# Substitutions in a minibinder against tRNA (guanine-N(1)-)-methyltransferase

A tyrosine on a β-strand, with acidic helix residues nearby, marks this site on the tRNA (guanine-N(1)-)-methyltransferase of Alphaproteobacteria. All structures and changes in binding described here are computed, and none has been checked by experiment.

Target: MTWKANILTLYPDIYPGYLGYSLLGKALEKKIWELNIYNLRDFGEGKHKTVDDKPFGGGAGMIIKPDILGDAIAETLIKNHDQQKLVYLSPKGKPFKQVDAEKFSQSNGVSILCGHFEGIDQRVIDIYEVEEISMGDYVLTGGEVASFAFLDAIIRLLPGVLGNEISIKDESFSDNLLEYPQYTKPQEYKNIKVPDVLLSGNHEKIAEWRREKSIEITEKNRPDLLKDKNTKK

Starting binder: MTTRFPISYREARRAVRRFRREEGDIGIGEYTVHRPGRRPYRFTGIVASADDLLAHLRAAVERARREGRRPPTFTLRLTPAPR

The second strand of the 83-residue binder pairs with the target strand bearing that tyrosine, Tyr38. Each design is compared with the baseline, the best design so far.

1. Binder Gly45, in the pairing strand, only grazes target Leu35. What does G45S do? Result: Predicted affinity is much higher, and this design becomes the baseline. Ser45 hydrogen-bonds to target Asn36, and the pose shifts: binder Asp25 forms a salt bridge with target Lys31, while binder Arg35 gains one with target Asp71 and Arg39 loses its own. The new hydrogen bond and a less flexible strand may both help.

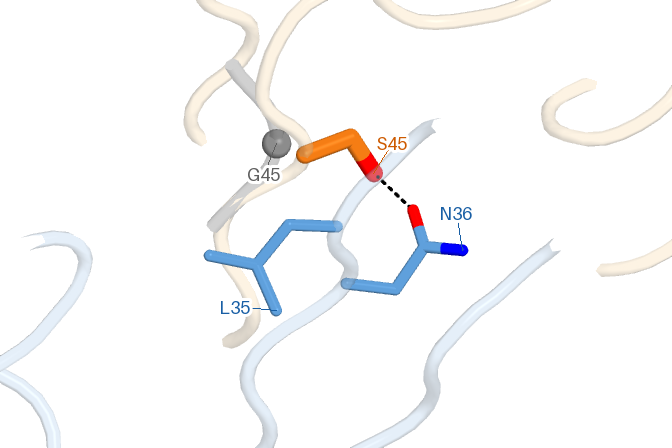
G45S with target Leu35 and Asn36 in blue, the old side chain in gray and the new in orange. Only one of the repeated predictions is pictured each time, with dashes for its possible hydrogen bonds; only those that persist from model to model count as bonds in the text.

2. Binder Arg38, in a loop, forms a salt bridge with target Asp71. How does R38V fare? Result: It scores far below the baseline. No reliable complex emerges. Losing the bridge may matter here, or a branched hydrophobic residue may suit the loop poorly.

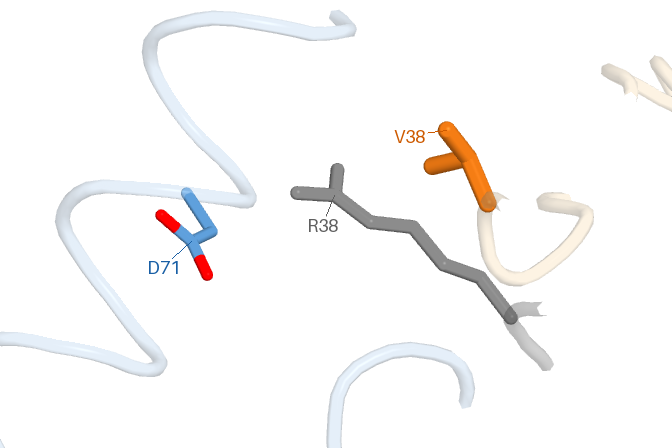
R38V with target Asp71.

3. Binder Arg42 pairs backbones with target Asn39 and holds target Asp42 through a backbone hydrogen bond and a salt bridge. What follows from R42N? Result: Predicted binding is greatly reduced. The binder sits differently, and Asn42 keeps only the hydrogen bond to Asp42. Asparagine's low preference for strands may undermine the pairing.

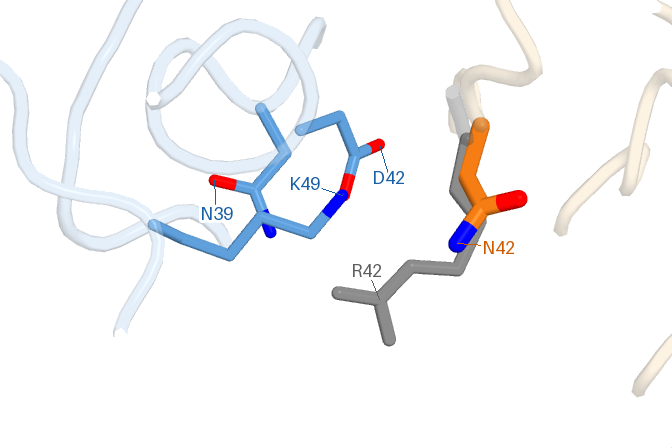
R42N with target Asn39, Asp42 and Lys49.

4. Binder loop residue Arg35 rests against target Phe43 and pairs with the charge of Asp71. What happens with R35D? Result: Predicted affinity is far lower. The binder has no dependable placement, plausibly because a negative charge now faces an acidic surface.

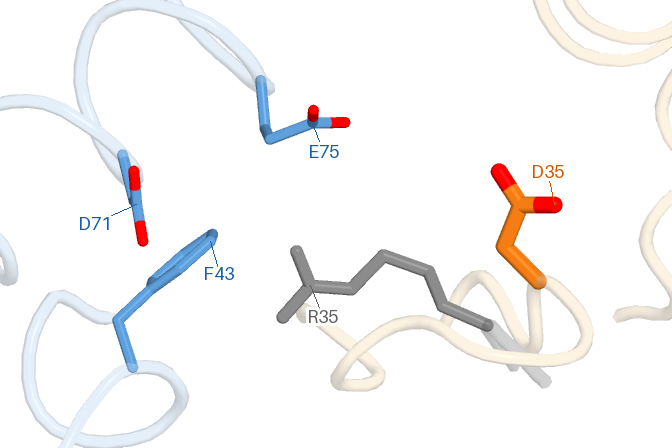
R35D with target Phe43, Asp71 and Glu75.

5. In the pairing strand, binder Phe43 lies against target Tyr38. How does F43G compare? Result: It scores below the baseline. Gly43 only brushes target Ile37 and Tyr38, so lost packing and a looser strand are likely causes.

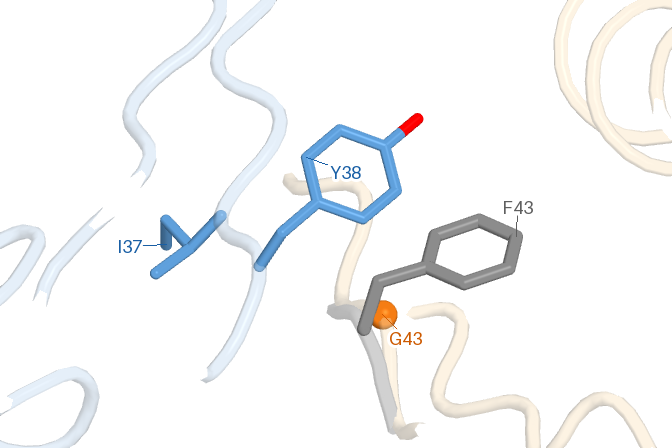
F43G with target Ile37 and Tyr38.

6. Binder strand residue Tyr41 contacts target Asp42, Phe43, Glu75 and Thr76, and hydrogen-bonds to Glu75. What does Y41K do? Result: Predicted binding is sharply reduced. No convincing pose is found. Although lysine complements the nearby acids, it probably cannot replace the ring's broad packing.

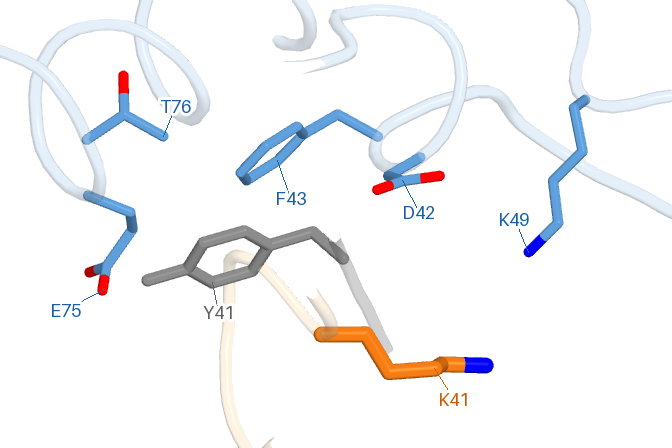
Y41K with target Asp42, Phe43, Glu75 and Thr76.

7. With binder Phe43 still against target Tyr38, what is the effect of F43L? Result: Predicted affinity is lower. Leu43 touches both Asn36 and Tyr38 of the target, so the contacts alone do not explain the loss.

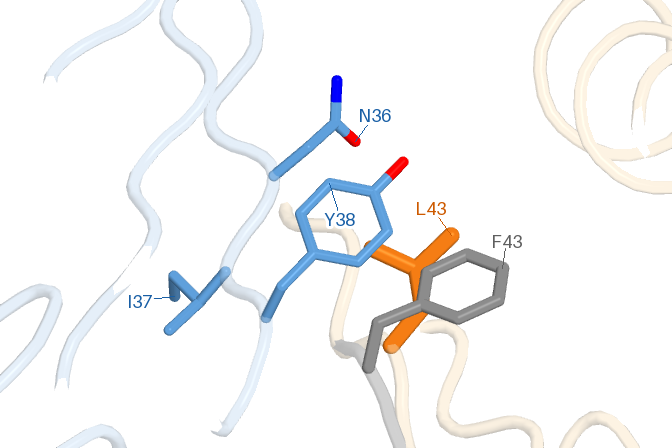
F43L with target Asn36, Ile37 and Tyr38.

8. Binder loop residue Arg39 touches target Asp42 and the like-charged Lys49, and hydrogen-bonds to the backbone of Gly44 and Gly46. How does R39Q fare? Result: Predicted binding is essentially unchanged, and the baseline stays. Gln39 keeps only the Gly44 bond, and binder Ile46 loses contact with target Ile37. Relief of repulsion from Lys49 may offset these losses.

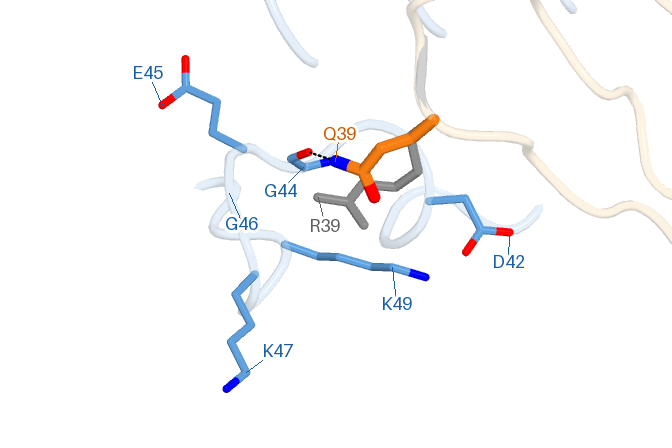
R39Q with target Asp42, Gly44, Gly46 and Lys49.

9. Binder Phe43 meets target Tyr38 from between two backbone-paired residues. What follows from F43P? Result: The design scores far below the baseline. It yields no trustworthy pose, probably because proline's constrained backbone distorts the pairing strand.

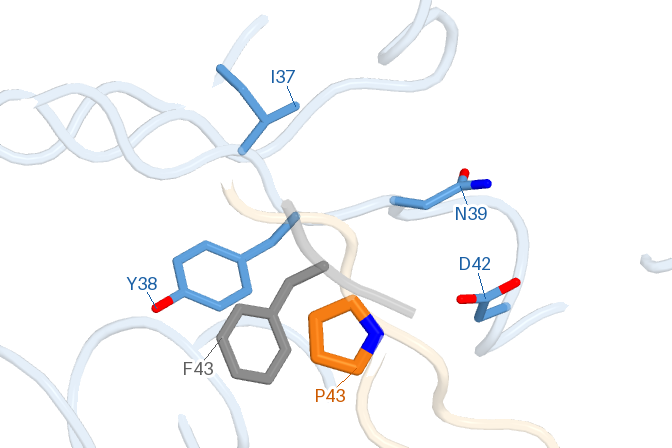
F43P with target Ile37, Tyr38, Asn39 and Asp42.

10. Binder Arg39 reaches the target loop at Gly44 and Gly46. What happens with R39W? Result: Predicted affinity is much lower. The complex cannot be modelled with confidence. Since glutamine is tolerated, tryptophan's rigid bulk is a likelier cause than the missing charge.

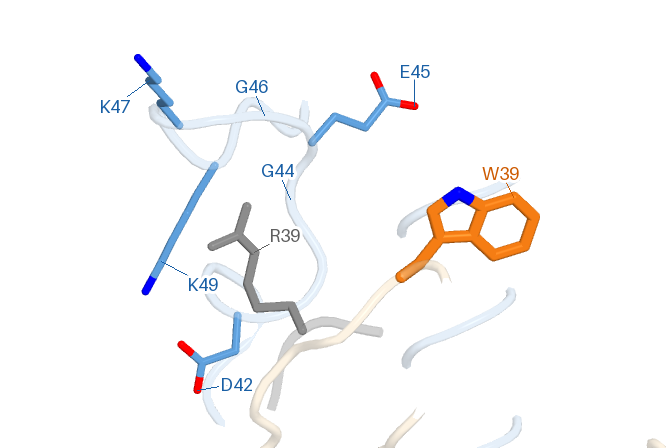
R39W laid onto the earlier design's pose, with target Asp42, Gly44, Gly46 and Lys49.

11. Binder Val47, in the loop after the pairing strand, leans on target Leu28 and Lys31. How does V47G compare? Result: Predicted binding is improved, and V47G joins G45S in the baseline. Gly47 only skims target Leu28, Lys31, Trp33 and Glu34, but binder Ile26 gains a backbone hydrogen bond to Lys31 and binder Ala48 meets Glu34. Glycine may let its neighbours settle closer, outweighing the loss of the Asp25 salt bridge and of Ile46's contact with target Ile37.

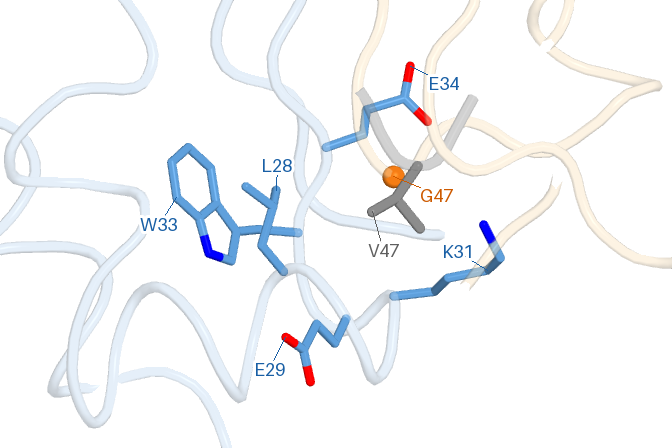
V47G with target Leu28, Lys31, Trp33 and Glu34.

12. Arg63, in the binder's second helix, touches target Ala74 and Glu75, bonding to the former's backbone and forming a salt bridge with the latter. What does R63N do? Result: It scores about level with the baseline and is not kept. Asn63 touches target Lys79 instead, suggesting that the arginine's contacts are dispensable.

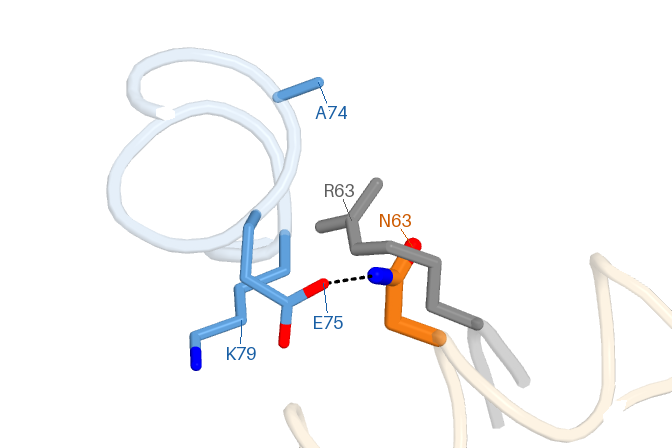
R63N with target Ala74, Glu75 and Lys79.

13. Binder Arg42 makes backbone hydrogen bonds with target Asn39 and Asp42, plus a salt bridge to Asp42 near the positive Lys49. What is the effect of R42M? Result: Predicted affinity is about the same, so Arg42 stays. Met42 keeps both backbone bonds while shedding attraction and repulsion alike. Taken with R42N, this suggests that strand geometry matters more than charge here.

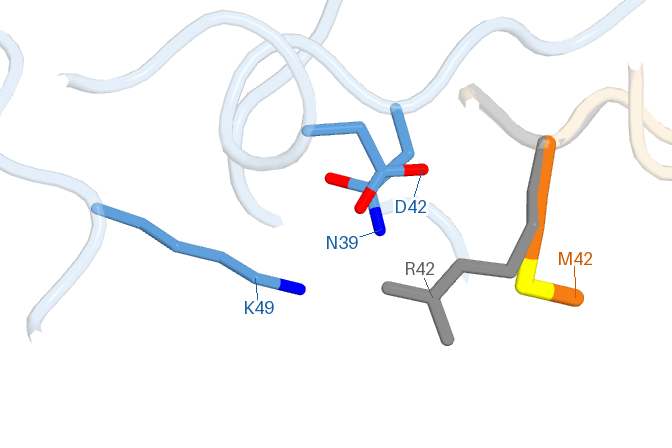
R42M with target Asn39, Asp42 and Lys49.

14. Binder Phe43 still contacts target Tyr38 in this baseline. How does F43A fare? Result: Predicted affinity is higher, and the substitution is carried forward. Ala43 also touches Tyr38. A methyl group may provide enough packing without the bulk of leucine or phenylalanine, or the backbone effects of glycine or proline. The earlier substitutions here lacked V47G, however, so the comparison is imperfect.

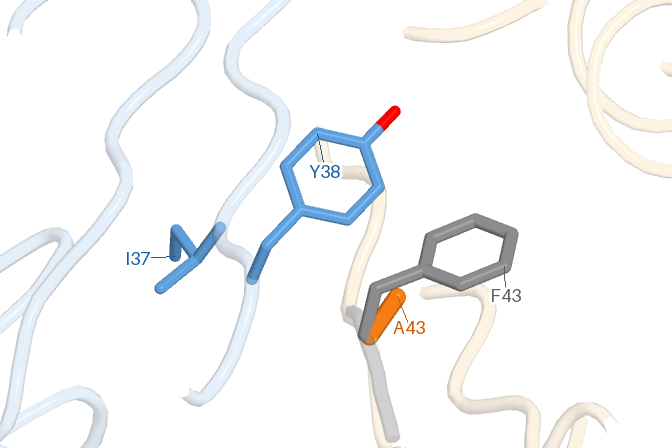
F43A with target Ile37 and Tyr38.

15. Binder Ile46 nestles against target Pro16, Leu28 and Leu35, and pairs backbones with Leu35. What happens with I46F? Result: Predicted binding is roughly unchanged, and Ile46 remains. Phe46 also reaches target Tyr15 and Ile37, and binder Asp52 meets target Glu34, but binder Thr44 loses its packing against Ile37. Gains and losses may cancel.

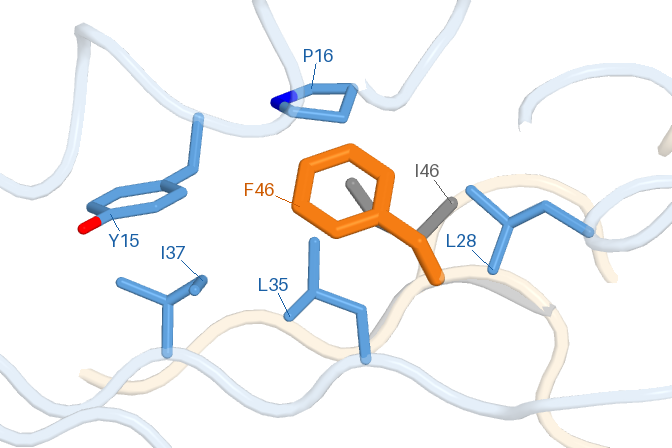
I46F with target Tyr15, Pro16, Leu28, Leu35 and Ile37.

16. Binder Arg38 has no persistent target contact in the present baseline. How does R38Q compare? Result: The two score about equally, and the baseline stays. Gln38 likewise finds no lasting partner. The contrast with R38V may reflect a preference for flexible polar residues, or simply the different baseline.

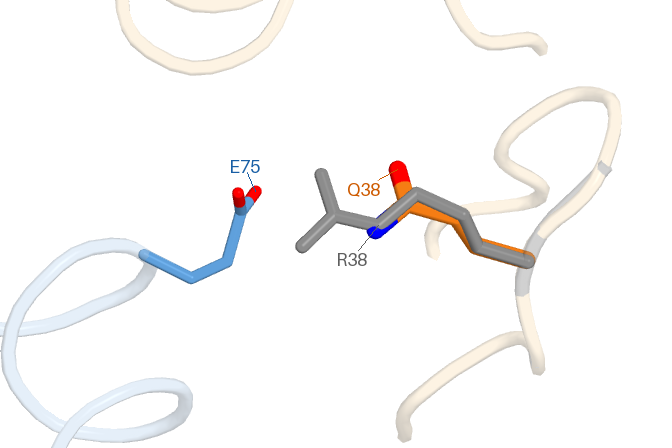
R38Q with target Glu75.

The best design overall is G45S+V47G+F43A, with a confidently modelled interface and much higher predicted affinity than the start.

Final binder: MTTRFPISYREARRAVRRFRREEGDIGIGEYTVHRPGRRPYRATSIGASADDLLAHLRAAVERARREGRRPPTFTLRLTPAPR

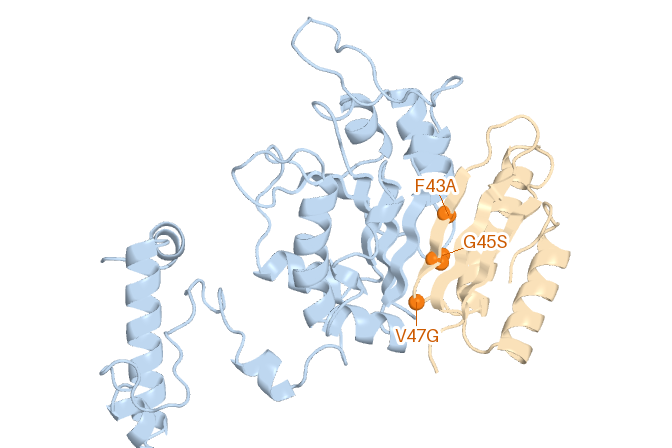
The final complex, with the target pale blue, the binder pale orange and side chains that differ from the start as orange spheres.

The predictions favor a binder strand whose positions 42, 44 and 46 pair with the backbone of target Asn39, Ile37 and Leu35. Along it, they favor tyrosine at 41 against target Phe43 and Glu75, alanine at 43 against Tyr38, serine at 45 for Asn36, and a sizeable hydrophobic residue at 46 for Pro16, Leu28 and Leu35. In the binder's flanking loops, they favor arginine at 35 near the acidic helix and glycine at 47.

Binder positions 38, 39, 42 and 63 each accept a suitable neutral residue with little predicted change. The choices to avoid are a negative charge at 35, valine at 38, tryptophan at 39, lysine at 41, asparagine at 42, and glycine, leucine or proline at 43.